# Reading a minibinder interface on an HTH gntR-type protein

The target was an HTH gntR-type domain-containing protein from Coriobacteriia, possibly just one domain of it.

Target sequence: MKATKETPIFEFDESSDLPLWVQLRNRMAYLITSGFYKPGDKLPTVRKYAADLRIAYNTVSKAYMGLERDGFVTTVRGSGVFVSDSEKVREGDGRTAALVDDFVKSCLEEGMALDDIPRLVTACVRRMEREHEKQK

Starting minibinder, 65 residues: GLSKQELIDFYDRWVNFFEDDAGPDPNFPAGIQTREMVAFLKGMIELAKRDPAEAQRVFDEWFRQ

Folding the sequences together gives this model.
């Protein structure tokens, strides 16, 4: 049961202040919470994914360790890295969904149209990226 | 934070993963980085056995870099 790679090629944001491993970790978390990767699915090996994305081995390594630390994946000895089928994946997905719903509702109460909200979210993320880098 | 055993189990899983992922090829571009990662994580296992709170602090600091 080897992972045949259909993982989307991820284009890193050169204008972002976030380290590459954080960008990759966030992208993979999205692929998991959006259902592209399902519980029990195997992620590509670090070696192959680093080659496919043309980035350092340790960038992918840190992203994968971050995903496990945050409850999205786990390793299986001798087999690889797999999406967790745990309450943490479901809980984080539900908590994130609730936060987003609350934010969208608040935006609508302020008079925004639904179509305008993605731009607002993008601006917020860019600001937080800059603030994160300044702290170090 | 994680319990002592949870920390040890986390580090041990990744030691095994990186040892398997590196394979036997010494010319693999990340070979040196992989060996350094494994050595670091093995040191973290030993630290967690002695002082799990310190292990968590050290790993969190390394991770933020």
């Amino acid at each position: 049961m080897k992972a045949t790679k259909e993982t989307p090629i991820f284009e890193f944001d050169e204008s972002s202040d976030l380290p590459l491993w954080v960008q990759l970790r966030n992208r993979m978390a999205y692929l998991i919470t959006s259902g592209f990767y399902k519980p029990g699915d195997k992620l590509p090996t670090v070696r192959k994914y680093a080659a496919d994305l043309r980035i350092a081995y340790n960038t992918v390594s840190k992203a994968y360790m971050g995903l496990e630390r945050d409850g999205f994946v786990t390793t299986v000895r001798g087999s690889g890295v797999f999406v967790s089928d745990s309450e943490k994946v479901r809980e984080g997905d539900g908590r994130t969904a609730a936060l987003v719903d609350d934010f969208v509702k608040s935006c609508l109460e302020e008079g925004m149209a639904l179509d305008d909200i993605p731009r607002l979210v993008t601006a917020c993320v860019r600001r937080m990226e800059r603030e994160h880098e300044k702290q170090k | 934070g994680l319990s002592k055993q949870e920390l040890i189990d986390f580090y041990d899983r990744w030691v095994n993963f990186f040892e398997d992922d590196a394979g036997p090829d010494p010319n693999f571009p990340a070979g040196i980085q992989t060996r350094e990662m494994v050595a670091f994580l093995k040191g973290m296992i030993e630290l967690a056995k002695r002082d799990p709170a310190e292990a968590q602090r050290v790993f969190d600091e390394w991770f933020r870099q």

The site centred on a helical stretch of the target carrying Tyr57, Asn58, Ser61, Lys62, Tyr64, Met65, Gly66, Glu68 and Arg69. Around it lay the target's helical Trp21, Val46 and Arg47, strand residues Thr75 and Val81, and loop residues Arg77 and Gly78. The binder faced this surface with three helices and the loop after the first.

All structures and effects on binding were computed, not measured, and reflect how a structure prediction model judged the interface. Each round was compared with the baseline, the best design up to that point.

## Round 1: p.Gly31Glu

Adding p.Gly31Glu to the binder's second helix was predicted to make binding much tighter. Glycine had made no consistent contact, whereas glutamate formed a salt bridge with target Arg47. Binder Asp21 also gained a backbone hydrogen bond to that arginine, and binder Gln33 gained hydrogen bonds to target Tyr57 and Asn58. Pairing opposite charges probably helped settle this whole edge of the interface. The mutation was carried forward.

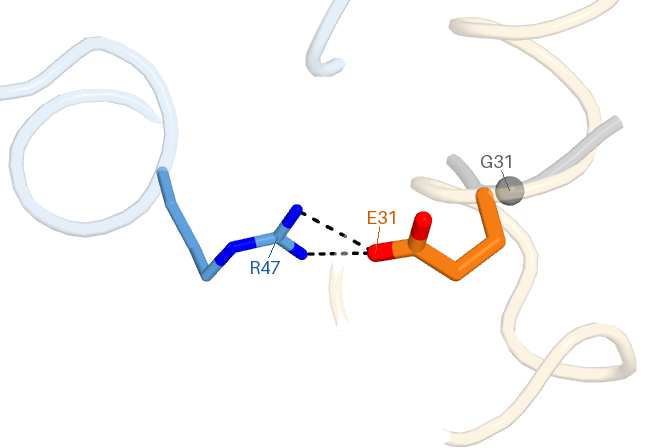
The p.Gly31Glu site beside target Arg47, with the old residue in gray, the new side chain in orange and the target in blue. These views use one predicted model apiece and draw its polar contacts as dashes; the text goes by what most predictions agree on, which may be fewer bonds.

## Round 2: p.Thr34Arg

Once edited by p.Thr34Arg, also in the second helix, the binder was expected to bind more strongly. Threonine had only grazed target Tyr57, while arginine lay against it, plausibly because a long side chain with a flat, charged tip suits an aromatic ring. Binder Leu41 also reached target Met65, although binder Asp20 and Asp21 lost their salt bridges to target Arg77 and Arg47, respectively. The mutation joined the baseline.

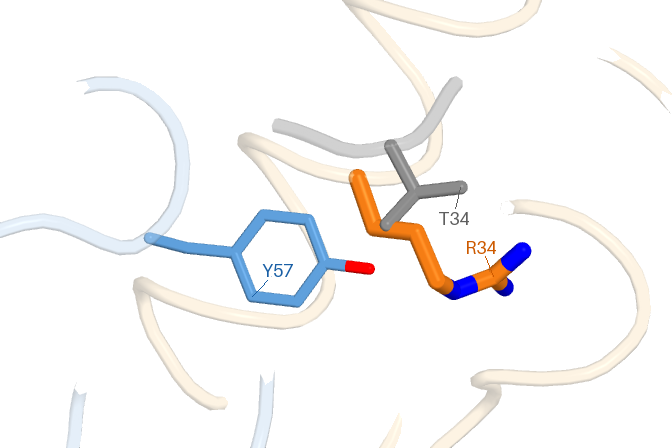
The p.Thr34Arg site with target Tyr57.

## Round 3: p.Gln33Leu

With p.Gln33Leu in the second helix, predicted binding was down against the baseline. Leucine still rested against target Tyr57 and Asn58, but its hydrocarbon side chain could not hydrogen-bond to their backbone as glutamine had. The bond from this position's own backbone to target Asn58 went too. The position therefore seemed to need polar bonding as well as bulk, and glutamine stayed.

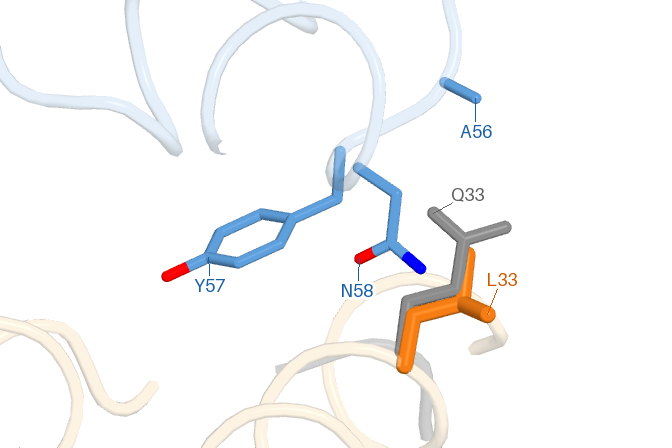
The p.Gln33Leu site with target Ala56, Tyr57 and Asn58.

## Round 4: p.Ala30Gly + p.Phe63Lys

Adding p.Ala30Gly + p.Phe63Lys, in the second and third helices, was predicted to make binding much weaker. Binder Phe63 had spread across target Trp21, Lys62, Met65, Gly66 and Arg69. Lysine held on to Trp21 alone and brought a positive charge close to Arg69. Meanwhile, glycine gave up most of binder Ala30's contact with target Tyr57. Lost packing, charge repulsion and glycine's tendency to loosen helices could all have contributed. Neither mutation was kept.

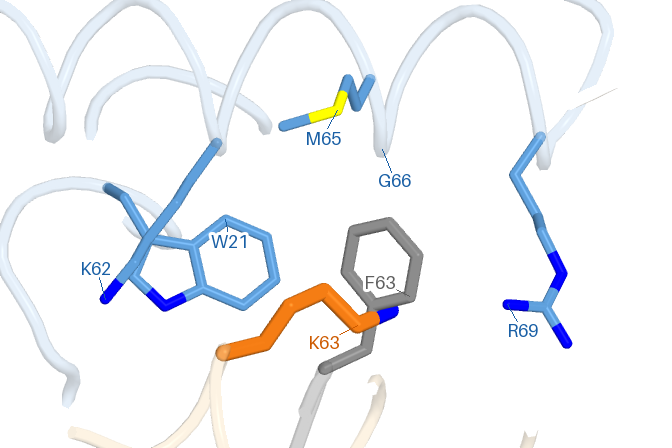
The p.Phe63Lys site with target Trp21, Lys62, Met65, Gly66 and Arg69.

## Round 5: p.Arg13Ile

Edited by p.Arg13Ile in its first helix, the binder was expected to bind far less strongly. Arginine had formed a salt bridge with target Glu68, and isoleucine leaned on target Thr75 instead. Nearby, binder Phe10 came away from target Met65 and Glu68, and binder Trp14 from target Thr75. The charge pair may thus have helped position the helix. The baseline was unchanged.

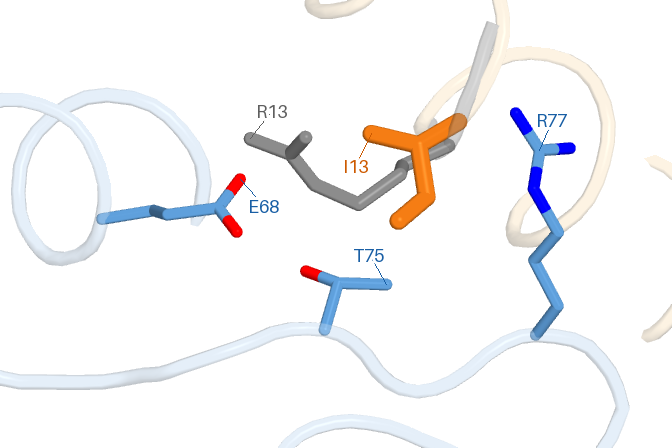
The p.Arg13Ile site with target Glu68, Thr75 and Arg77.

## Round 6: p.Arg34Ile + p.Trp62Arg

With p.Arg34Ile + p.Trp62Arg in the second and third helices, modelled binding fell below the baseline. Isoleucine preserved the contact with target Tyr57. Binder Trp62, however, had covered target Lys62 and Met65, and its replacement hardly reached the like-charged lysine. Binder Asp20 and Asp21 regained their salt bridges, apparently without compensating. Losing the broad ring was a plausible cause, though neither mutation was tested alone. Both were dropped.

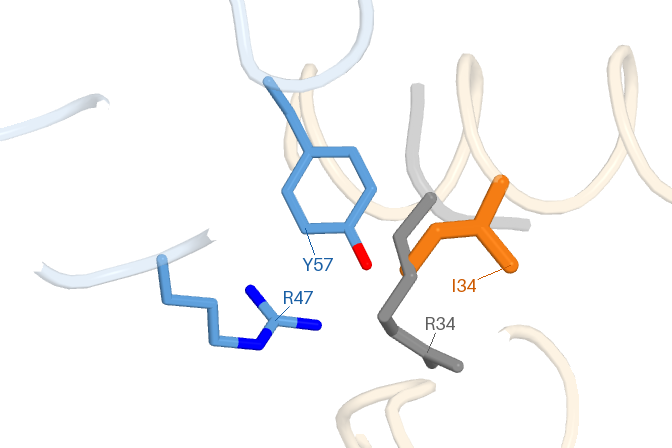
The p.Arg34Ile site with target Arg47 and Tyr57.

## Round 7: p.Phe10Tyr + p.Gln33Asp

Introducing p.Phe10Tyr + p.Gln33Asp into the first and second helices was predicted to weaken binding. Binder Phe10 had sat against target Met65 and Glu68, which the more polar tyrosine only brushed. Aspartate, shorter than glutamine and without its amide donor, still touched target Tyr57 but lost the hydrogen bonds to it and to Asn58. Binder Trp14 also lost its hydrogen bond to target Glu68. Either mutation could have been responsible, and neither was retained.

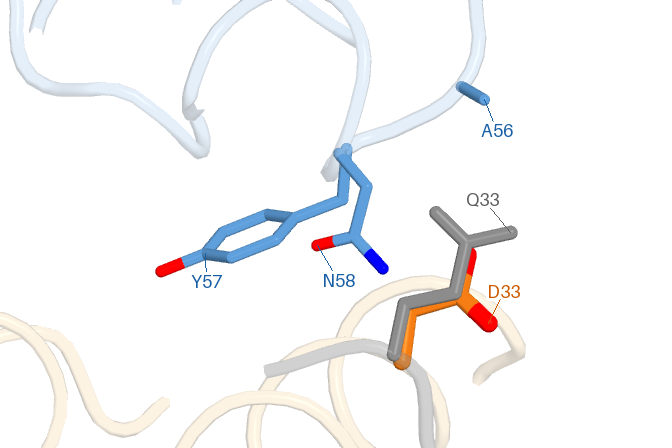
The p.Gln33Asp site with target Ala56, Tyr57 and Asn58.

## Round 8: p.Trp14Val + p.Trp62Tyr

A binder carrying p.Trp14Val + p.Trp62Tyr, in the first and third helices, was expected to bind much less strongly. Binder Trp14 had spanned target Tyr64, Met65, Glu68, Thr75 and Val81 while hydrogen-bonding to Glu68. The small valine reached only Met65 and Glu68 and could not supply that bond. Tyrosine reproduced binder Trp62's contacts with target Lys62 and Met65, which suggested, without proving, that position 14 was the costlier change. Both tryptophans stayed.

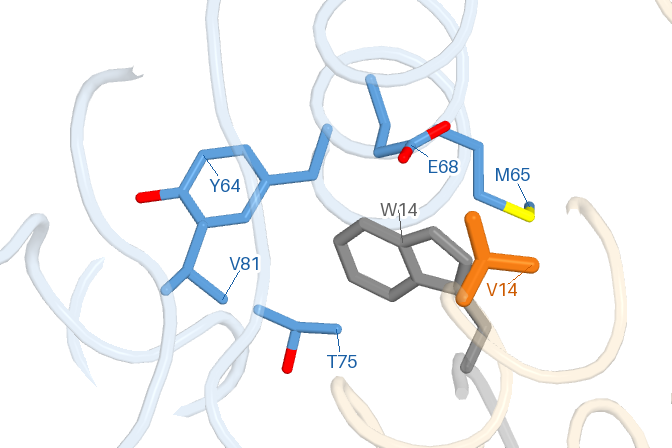
The p.Trp14Val site with target Tyr64, Met65, Glu68, Thr75 and Val81.

## Round 9: p.Asp21Asn + p.Met37Phe

With p.Asp21Asn + p.Met37Phe, computed binding was sharply down against the baseline. From the loop after the first helix, binder Asp21 had nestled against target Arg47 and Tyr57, hydrogen-bonding to the arginine's backbone and to the tyrosine. Neutral asparagine made only a bond from its own backbone to Arg47. In the second helix, phenylalanine kept binder Met37's contacts with target Asn58 and Met65 and added Ser61, but binder Phe18 lost touch with target Met65. A loosened loop, crowding by the rigid ring, or both might explain the result. The pair was discarded.

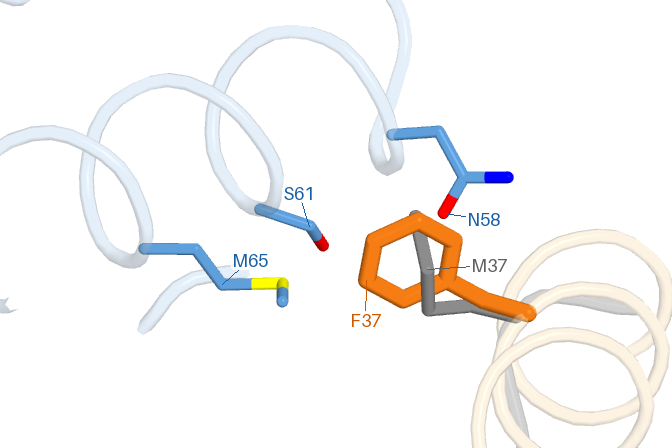
The p.Met37Phe site with target Asn58, Ser61 and Met65.

## Round 10: p.Leu41Phe

Adding p.Leu41Phe to the second helix was predicted to make binding far weaker. Both side chains touched target Met65, but with phenylalanine present, binder Met37 no longer did, and binder Gln33 lost its backbone hydrogen bond to target Asn58. There was probably too little room for a ring without disturbing its neighbours. The baseline stood.

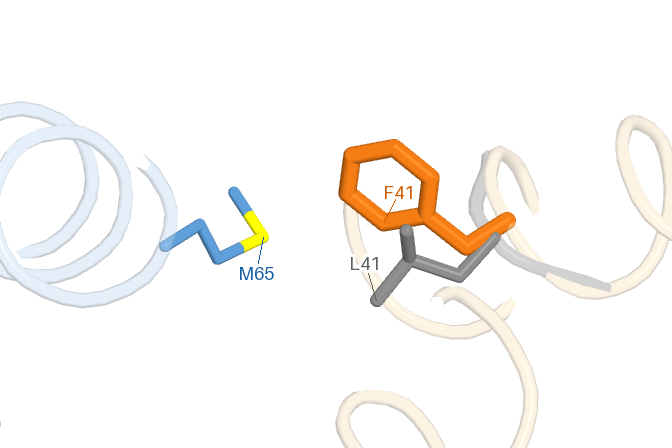
The p.Leu41Phe site with target Met65.

## Round 11: p.Ala22Trp

Edited by p.Ala22Trp in the loop after its first helix, the binder was expected to bind about as strongly as before. Alanine and tryptophan alike only skimmed target Arg47, so the added bulk apparently found no surface to cover. The mutation was not carried forward.

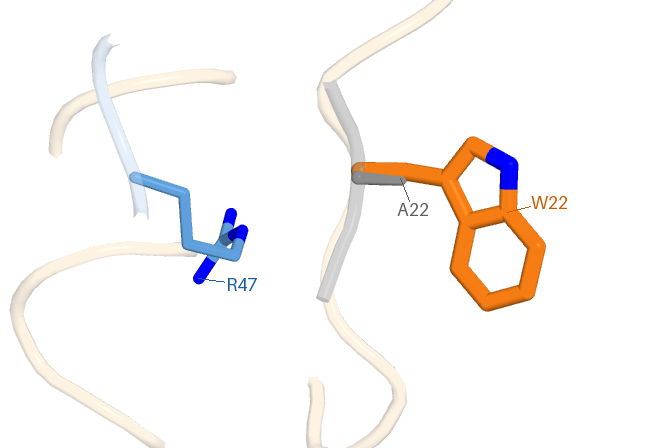
The p.Ala22Trp site with target Arg47.

## Round 12: p.Gln33Ser

With p.Gln33Ser in the second helix, predicted binding dropped relative to the baseline. Serine kept contact with target Tyr57, and its backbone still bonded to target Asn58, but the side-chain hydrogen bonds to the target's backbone disappeared. Leucine and aspartate had lost these too, suggesting that the position needed glutamine's reach together with its amide. Glutamine remained.

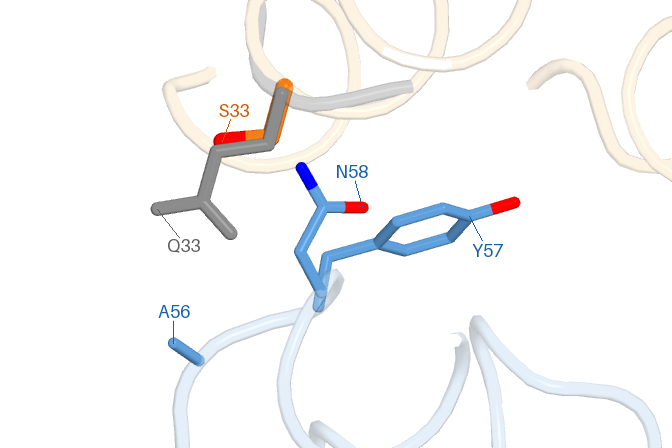
The p.Gln33Ser site with target Ala56, Tyr57 and Asn58.

## Round 13: p.Phe17Val + p.Leu41Ser

Introducing p.Phe17Val + p.Leu41Ser into the first and second helices was predicted to tighten binding. Binder Phe17 had contacted target Val46, Gly80 and Val81, whereas valine settled on Thr75 and Val81. Serine largely gave up binder Leu41's contact with target Met65, which binder Tyr11 now reached. Binder Met37 gained target Ser61, although the backbone of binder Gln33 lost its bond to target Asn58. Smaller side chains may have let the helices seat differently, but the credit could not be divided. Both mutations entered the baseline.

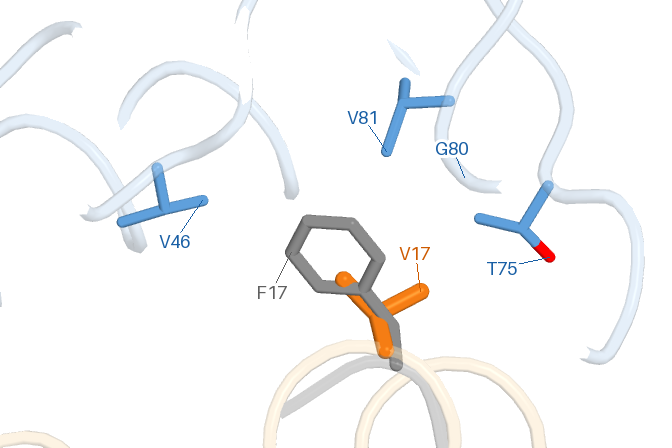
The p.Phe17Val site with target Val46, Thr75, Gly80 and Val81.

## Round 14: p.Phe18Ile

A binder carrying p.Phe18Ile in its first helix was expected to bind roughly as strongly as the baseline. Phenylalanine had touched target Tyr57, Ser61 and Met65, and isoleucine kept only Tyr57. Binder Val17 and Met37 lost some packing, while binder Gln33 recovered its backbone bond to target Asn58. A smaller hydrophobic side chain seemed adequate, but it offered no advantage and was not adopted.

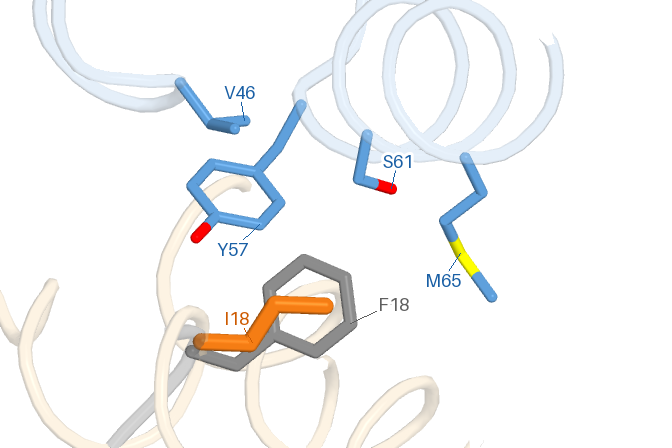
The p.Phe18Ile site with target Val46, Tyr57, Ser61 and Met65.

## Round 15: p.Gln65Val

With p.Gln65Val at the binder's C-terminus, modelled binding was essentially flat against the baseline. A backbone hydrogen bond to target Trp21 gave way to nonpolar contact with target Val22, perhaps an even trade at a chain end. The baseline kept glutamine.

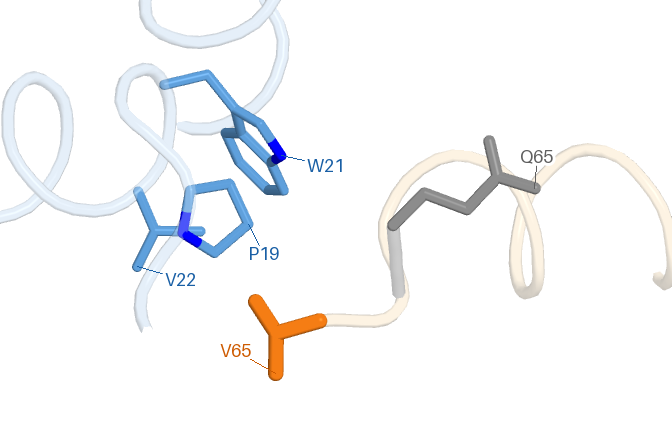
The p.Gln65Val site with target Pro19, Trp21 and Val22, the old binder overlaid on the new pose.

## Round 16: p.Phe18Gly + p.Arg34Lys

Adding p.Phe18Gly + p.Arg34Lys to the first and second helices was predicted to make binding weaker. Glycine lost binder Phe18's contacts with target Tyr57, Ser61 and Met65 and merely brushed target Gly78 and Ser79. Binder Trp14 and Val17 lost packing too. Lysine still lay against target Tyr57 but placed its charge near target Arg47. Both the missing hydrophobic side chain and repulsion were plausible causes. Neither mutation was kept.

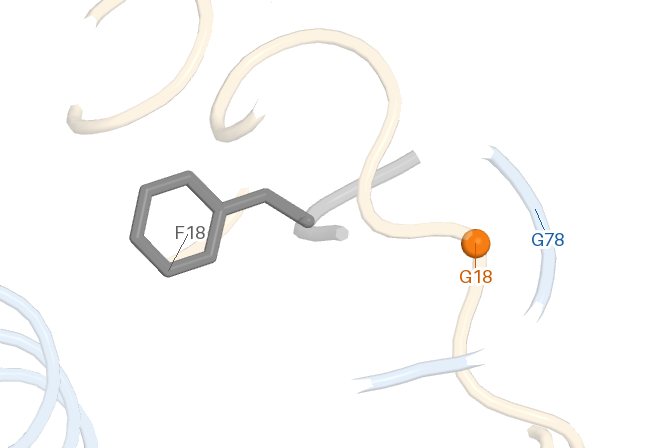
The p.Phe18Gly site with target Gly78, the old binder overlaid on the new pose.

## The resulting design

The best design came from round 13 and carried p.Phe17Val + p.Gly31Glu + p.Thr34Arg + p.Leu41Ser. Its interface was modelled with confidence, and its predicted binding was far better than that of the start.

Final sequence: GLSKQELIDFYDRWVNVFEDDAGPDPNFPAEIQRREMVAFSKGMIELAKRDPAEAQRVFDEWFRQ

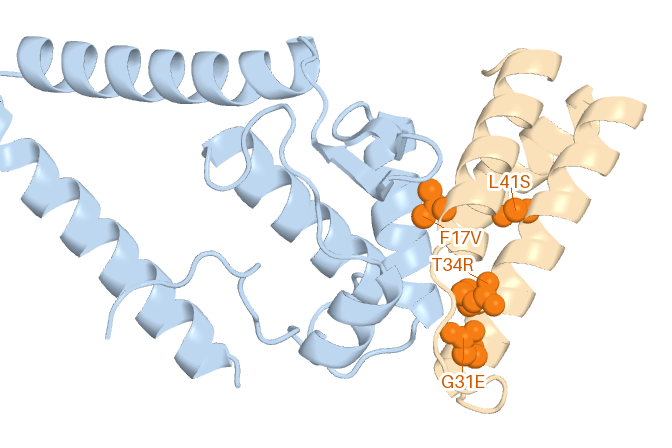
The whole final complex, with the target in pale blue, the binder in pale orange and side chains that differ from the start as orange spheres.

## What this target wants from a binder

The predictions favored aromatic side chains around target Met65, supplied by binder Phe10, Trp14, Trp62 and Phe63, although each was changed only alongside another mutation. Polar contacts flanked this core. Single mutations supported binder Arg13 opposite target Glu68, binder Gln33 reaching the backbone of target Tyr57 and Asn58, and binder Arg34 against that tyrosine. Acidic residues were favored near target Arg47: binder Glu31 brought a large predicted gain, though its salt bridge was not among the final design's contacts, and the case for binder Asp21 rested on a paired change.

Elsewhere on the binder, the predictions favored the smaller Val17 and Ser41 together, accepted phenylalanine or isoleucine at position 18, and were indifferent to the changes tried at 22 and 65. They argued against a bulky ring at 41 and against losing the salt bridge at 13 or the amide at 33. Less directly, they disfavored trading the third helix's aromatics for positive charges beside target Lys62 and Arg69.